Researcher: The target is biphenyl 2,3-dioxygenase from Chloroflexota, possibly just one domain of it, and the site is a patch of loops and neighbouring strands. The binder is an 89-residue minibinder.

Target sequence: MSNERVASASDIPVGEVRVVECGGRSLAVSNVDGELYAIDNRCTHDDGPLGEGKLRNGRVICPRHGAAFDAKTGRVLSLPAVRNVQAFRVTVDGDDVFIDCEAAS

Starting binder: GNSSNYQIQTVFIKDKNGKLEKIYAQVKYENDKTATISFVYNGEKARATVIASSDSTIIDVTTESGKVLRFKITKVEVGDDIYPLLEEI

How do they meet?

Modeller: Mostly along the target's loop from Arg75 to Arg83, where binder strands cover Leu79, Pro80 and Val82. All structures and effects here are computed by comparing predicted interfaces, and none is measured.

Researcher: What happens with S4D and E44Q together?

Modeller: Binder Ser4 has a backbone hydrogen bond with target Arg75, while binder Glu44 has no stable partner. The candidate is predicted to leave binding about the same, so the starting design remains the running best. Neither new residue holds a contact, which suggests the bond at position 4 matters little.

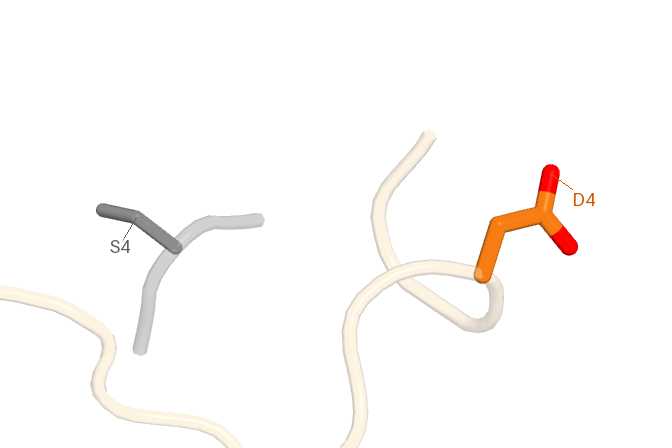
S4D, with the old binder overlaid on the new pose and no target residue near enough to draw; close-ups show old side chains gray, new ones orange and target residues blue. These views use one predicted model apiece and draw its polar contacts as dashes; only those that persist from model to model count as bonds in the text.

Researcher: And S56L with I73S?

Modeller: Binder Ser56 makes a backbone hydrogen bond with target His45, and binder Ile73 rests against target Pro80. These swaps are predicted to diminish binding and are dropped. The binder can no longer be placed reliably. Losing the hydrophobic cover on Pro80 could be responsible, but so could the new leucine.

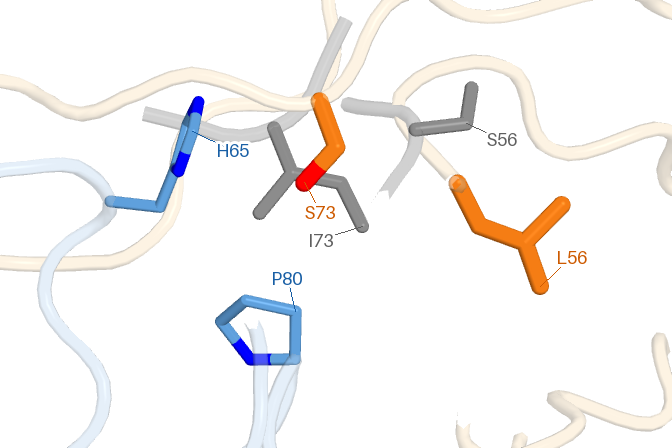
S56L and I73S, with target His65 and Pro80.

Researcher: What does K33Y do?

Modeller: Lys33, in a binder loop, only grazes target Val82. Predicted binding is essentially unchanged, and the swap is not kept. The tyrosine brushes target Val82 and Arg83, apparently too lightly to benefit from its ring.

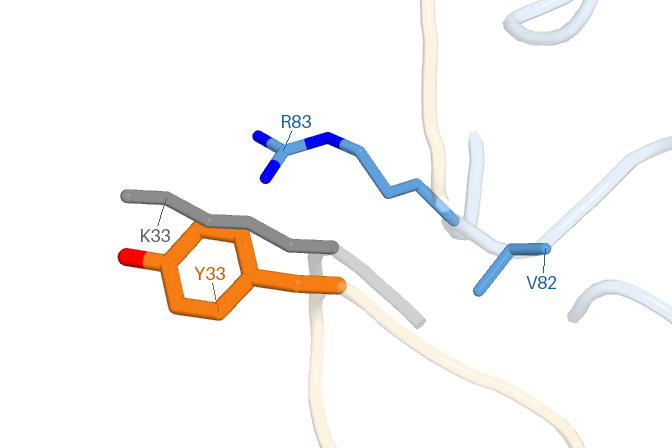
K33Y, with target Val82 and Arg83.

Researcher: How about Q7E with K33E?

Modeller: Gln7, on the binder's first strand, skims target Arg75, Val76 and Leu77, and binder Lys33 skims target Val82. Together the swaps are predicted to boost binding, giving a new running best. Glu7 forms a salt bridge with target Arg75, and Glu33 another with target Arg83. Matching the positive charge at both ends of the loop probably helps, though neither swap can be credited separately.

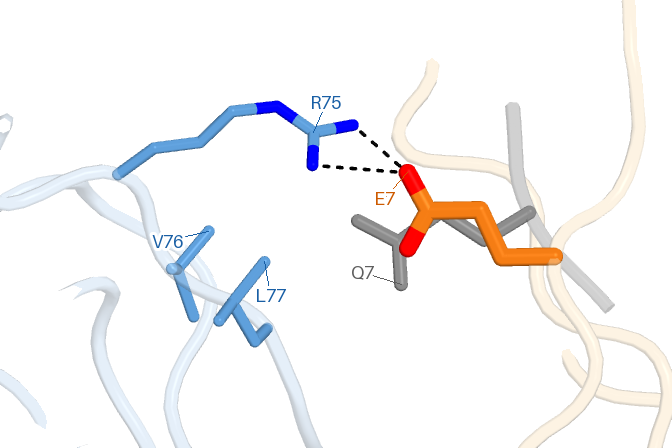
Q7E, with target Arg75, Val76 and Leu77.

Researcher: What comes of I82V?

Modeller: Ile82, on the binder's seventh strand, lies against target Lys54 and Ile61. The prediction shows no real change in binding, so the running best stands. The shorter valine keeps Lys54 but loses Ile61, while binder Lys75 picks up target Arg64, perhaps an even trade.

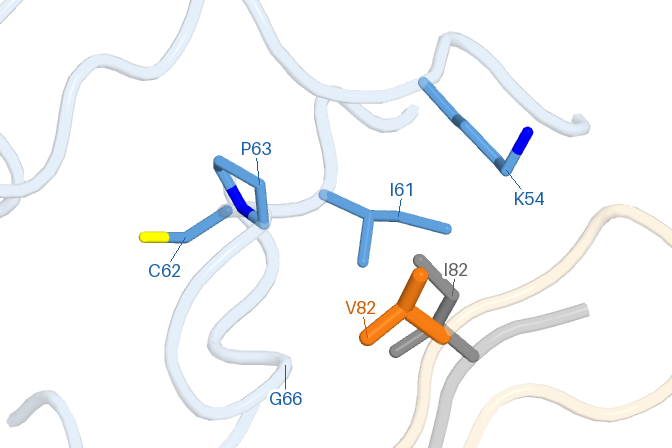
I82V, with target Lys54, Ile61, Cys62, Pro63 and Gly66.

Researcher: And A35Y?

Modeller: Ala35, on the binder's third strand, sits against target Val82. This candidate is predicted to diminish binding and is set aside. Tyr35 reaches target Leu79 as well as Val82, but binder Val27 and Val50 both lose Leu79. Despite some gains elsewhere, the large ring seems to displace neighbours that already fit that leucine.

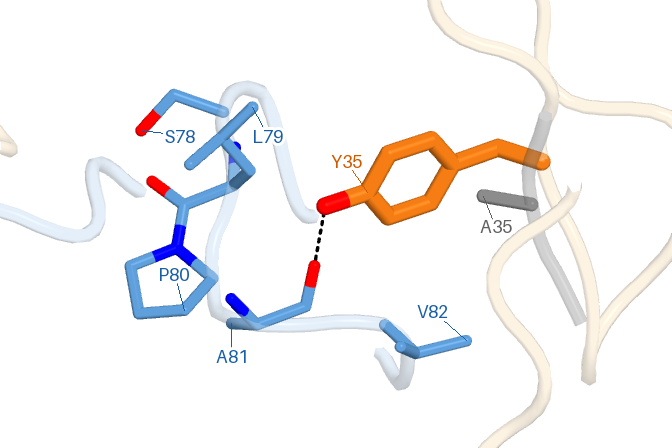
A35Y, with the target stretch from Ser78 to Val82.

Researcher: What about S54T?

Modeller: Ser54, in a binder loop, is in marginal contact with target His45. Binding is expected to stay much as it is, and serine remains. Threonine's contact is just as faint, so its extra methyl group appears to find nothing useful.

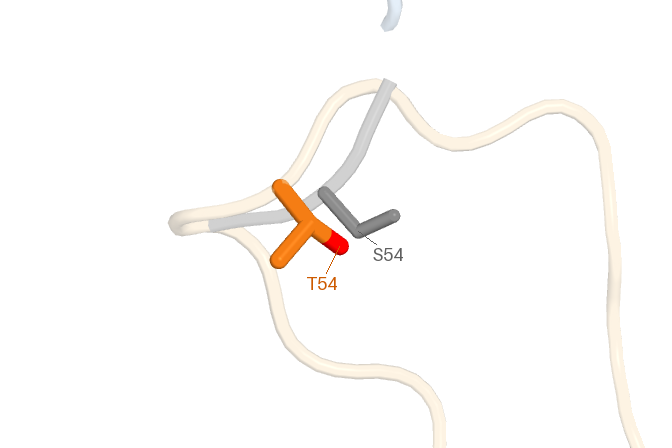
S54T, with no target residue near enough to draw.

Researcher: How does Q9N fare?

Modeller: Gln9, on the binder's first strand, hydrogen-bonds to the backbone of target Leu77 and Leu79 and leans on Ser78. Asparagine is predicted to boost binding and joins the running best. It keeps all those contacts with a side chain one carbon shorter. Binder Glu7 gains a salt bridge with target Arg59, and both Glu7 and binder Tyr29 now meet target Leu77, although binder Asp80 loses a backbone bond with target Arg56. The shorter amide may let the surrounding strands settle closer.

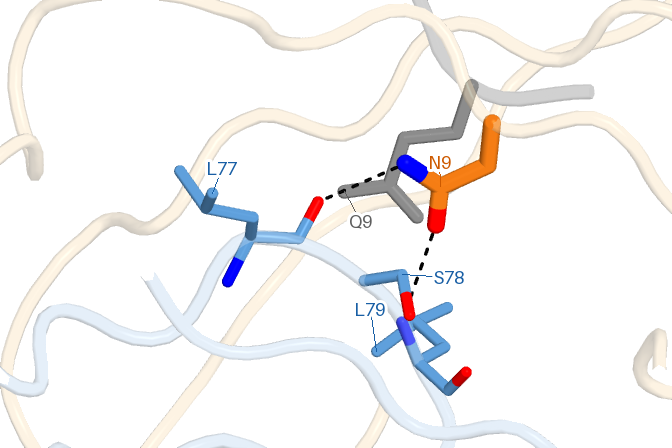
Q9N, with target Leu77, Ser78 and Leu79.

Researcher: And T74A?

Modeller: Thr74, on the binder's sixth strand, hardly reaches target His65. The swap is predicted to boost binding, so it is carried forward. Alanine hardly reaches His65 either, while binder Glu7 loses target Arg59 and binder Lys75 loses His65. These contacts do not explain the gain.

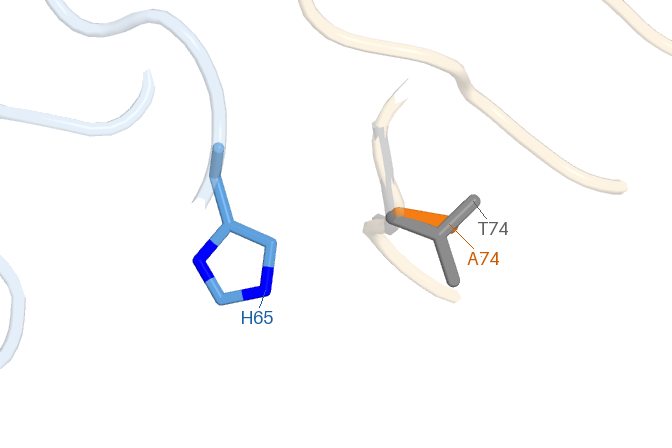
T74A, with target His65.

Researcher: What is the effect of Y29I?

Modeller: In the running best, Tyr29 on the binder's second strand touches target Val76 through Leu79, plus Val82, and hydrogen-bonds to the backbone of Ser78, Leu79 and Ala81. Isoleucine is predicted to diminish binding sharply, and tyrosine stays. Ile29 retains only Val76, and binder Asn9, Val50 and Pro84 each lose a contact too. The loop probably needs both the broad ring and the hydroxyl, and isoleucine offers neither.

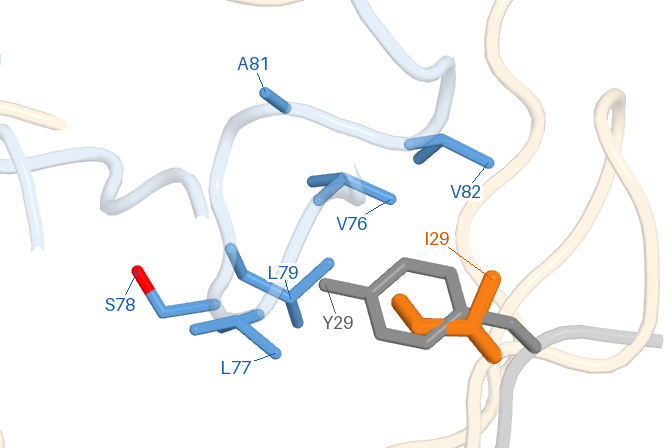
Y29I, with target Val76 to Leu79, Ala81 and Val82.

Researcher: What about V50P with P84Q?

Modeller: Val50, on the binder's fourth strand, presses on target Leu79 and Val82, and Pro84, on its seventh, on target Gly66 and Pro80. The pair is predicted to diminish binding and goes no further. Pro50 only grazes target Val82, while Gln84 hydrogen-bonds to target Ser78 and the Gly66 backbone. The binder shifts, and although new contacts form, its Asn9 loses both backbone bonds and its Glu7 loses target Arg75. Proline may distort the strand, or glutamine may pull the binder out of position.

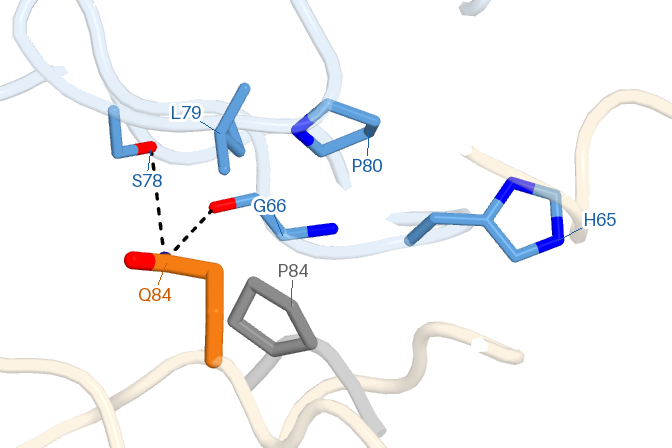
P84Q, with target His65, Gly66, Ser78, Leu79 and Pro80.

Researcher: And S56N?

Modeller: Binder Ser56 still has its backbone hydrogen bond with target His45. Predicted binding holds steady, and the swap is left out. Asn56 makes the same bond, as one might expect of a contact involving the main chain.

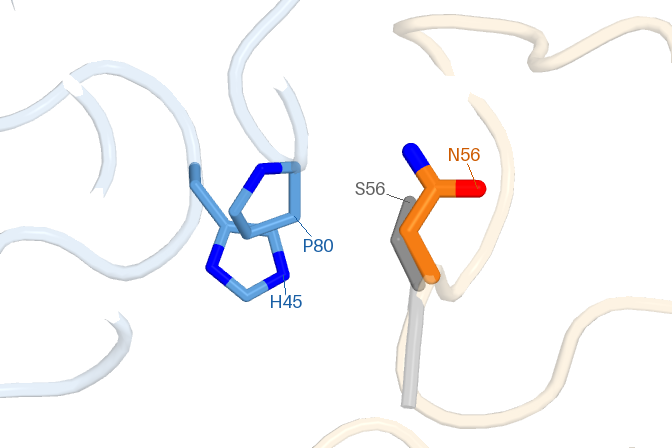
S56N, with target His45 and Pro80.

Researcher: How do I82V and P84M do together?

Modeller: Binder Ile82 now rests on target Pro63, and binder Pro84 on target Gly66 and Pro80. This candidate is predicted to boost binding and becomes the running best. Binder Val82 touches target Pro63 and Gly66. Met84 lies across target Leu79 and Pro80 and forms a backbone-to-backbone hydrogen bond with His65. Binder Glu7 regains target Arg59, while binder Tyr29 and Ala35 each lose some packing.

Methionine offers a flexible hydrophobic chain and the backbone NH that proline lacks. Since I82V alone was neutral, P84M is the likelier cause, but that comparison involved an earlier design.

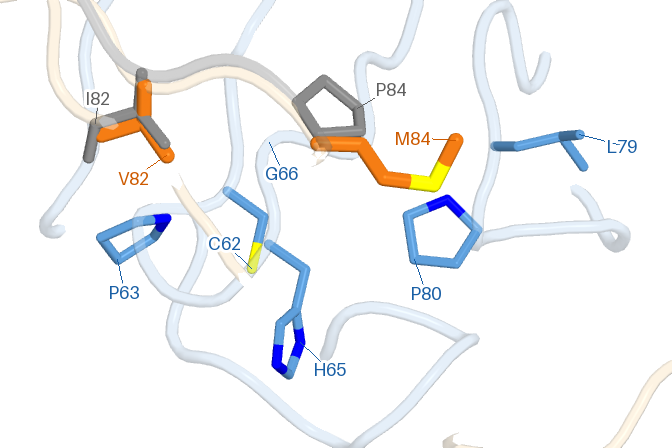
I82V and P84M, with target Pro63, His65, Gly66, Leu79 and Pro80.

Researcher: What happens with E7F and M84Q?

Modeller: Binder Glu7 pairs with target Arg59 and Arg75 and touches Leu77. Binder Met84 covers target Leu79 and Pro80 and bonds to the His65 backbone. The swaps are predicted to diminish binding greatly, and neither is kept. Phe7 lies against Arg75 and Leu77 but cannot form salt bridges. Gln84 touches Leu79 and bonds to its backbone, yet loses Pro80 and His65. Binder Asn9 also loses part of its hold. Removing charge from one position and hydrophobic cover from the other may both contribute.

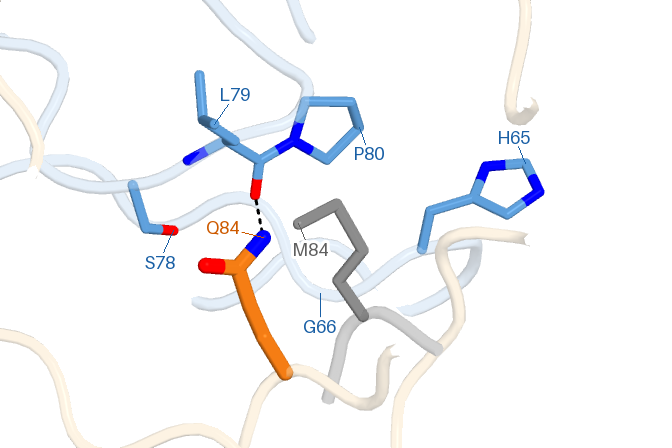
M84Q, with target His65, Gly66, Ser78, Leu79 and Pro80.

Researcher: And S54M?

Modeller: Binder Ser54 has no lasting target contact in the running best. Methionine makes no appreciable difference to predicted binding and is not adopted. Even this longer chain finds no partner, suggesting that the position lies outside the working interface.

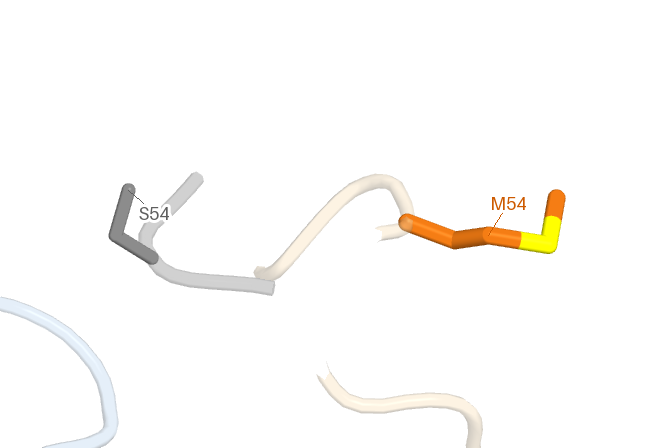
S54M, with the old binder overlaid on the new pose and no target residue near enough to draw.

Researcher: What about E7F with N9H?

Modeller: Binder Glu7 has its two salt bridges and touches target Leu77, while binder Asn9 bonds to the backbone of target Leu77 and Leu79 and leans on Ser78. This combination is predicted to diminish binding, so the running best is retained. Phe7 keeps only Leu77, and His9 keeps Leu77 and Ser78 but misses the Leu79 bond. The lost salt bridges may be to blame, or a ring that cannot span two backbone groups as an amide does.

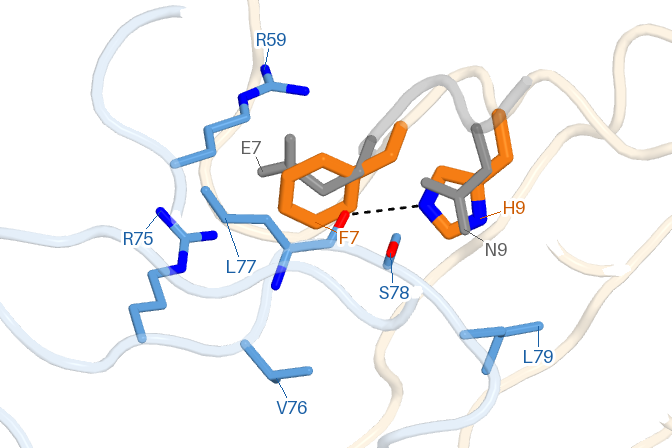
N9H and E7F, with target Arg59 and Arg75 to Leu79.

Researcher: Which design is best overall?

Modeller: The one carrying Q7E, Q9N, K33E, T74A, I82V and P84M. It is predicted to bind far better than the start, with a confidently modelled interface.

Its sequence: GNSSNYEINTVFIKDKNGKLEKIYAQVKYENDETATISFVYNGEKARATVIASSDSTIIDVTTESGKVLRFKIAKVEVGDDVYMLLEEI

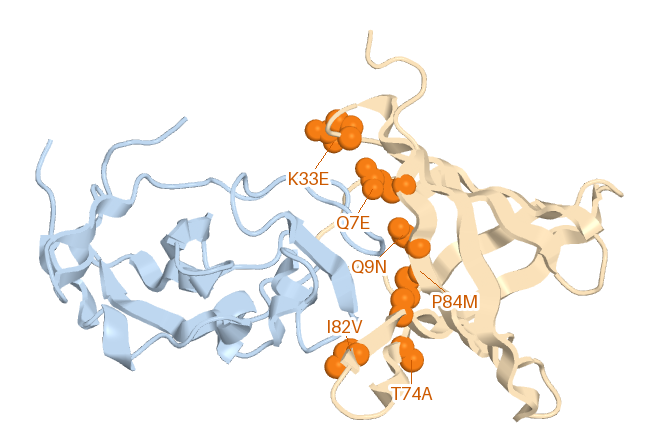
The whole final complex, with the target pale blue, the binder pale orange and side chains that differ from the start as orange spheres.

Researcher: So what does this target want from a binder?

Modeller: The predictions favor a close fit to its loop from Arg75 to Arg83. The exposed backbone there suits tyrosine at binder position 29 and a short amide at 9. The target's arginines suit glutamates at binder positions 7 and 33, though those arrived together. Target Leu79 and Pro80 favor hydrophobic cover, supplied by binder Val27, Ile37, Val50, Ile73 and Met84. Alanine is favored over threonine at binder position 74 for unclear reasons, while the swaps at 54, and serine or asparagine at 56, make little difference.

On the binder, the predictions argue against replacing Tyr29 with an aliphatic residue or crowding position 35 with a large ring. More tentatively, because these swaps came in pairs, they disfavor phenylalanine at 7, histidine at 9, proline at 50, leucine at 56, serine at 73 and glutamine at 84.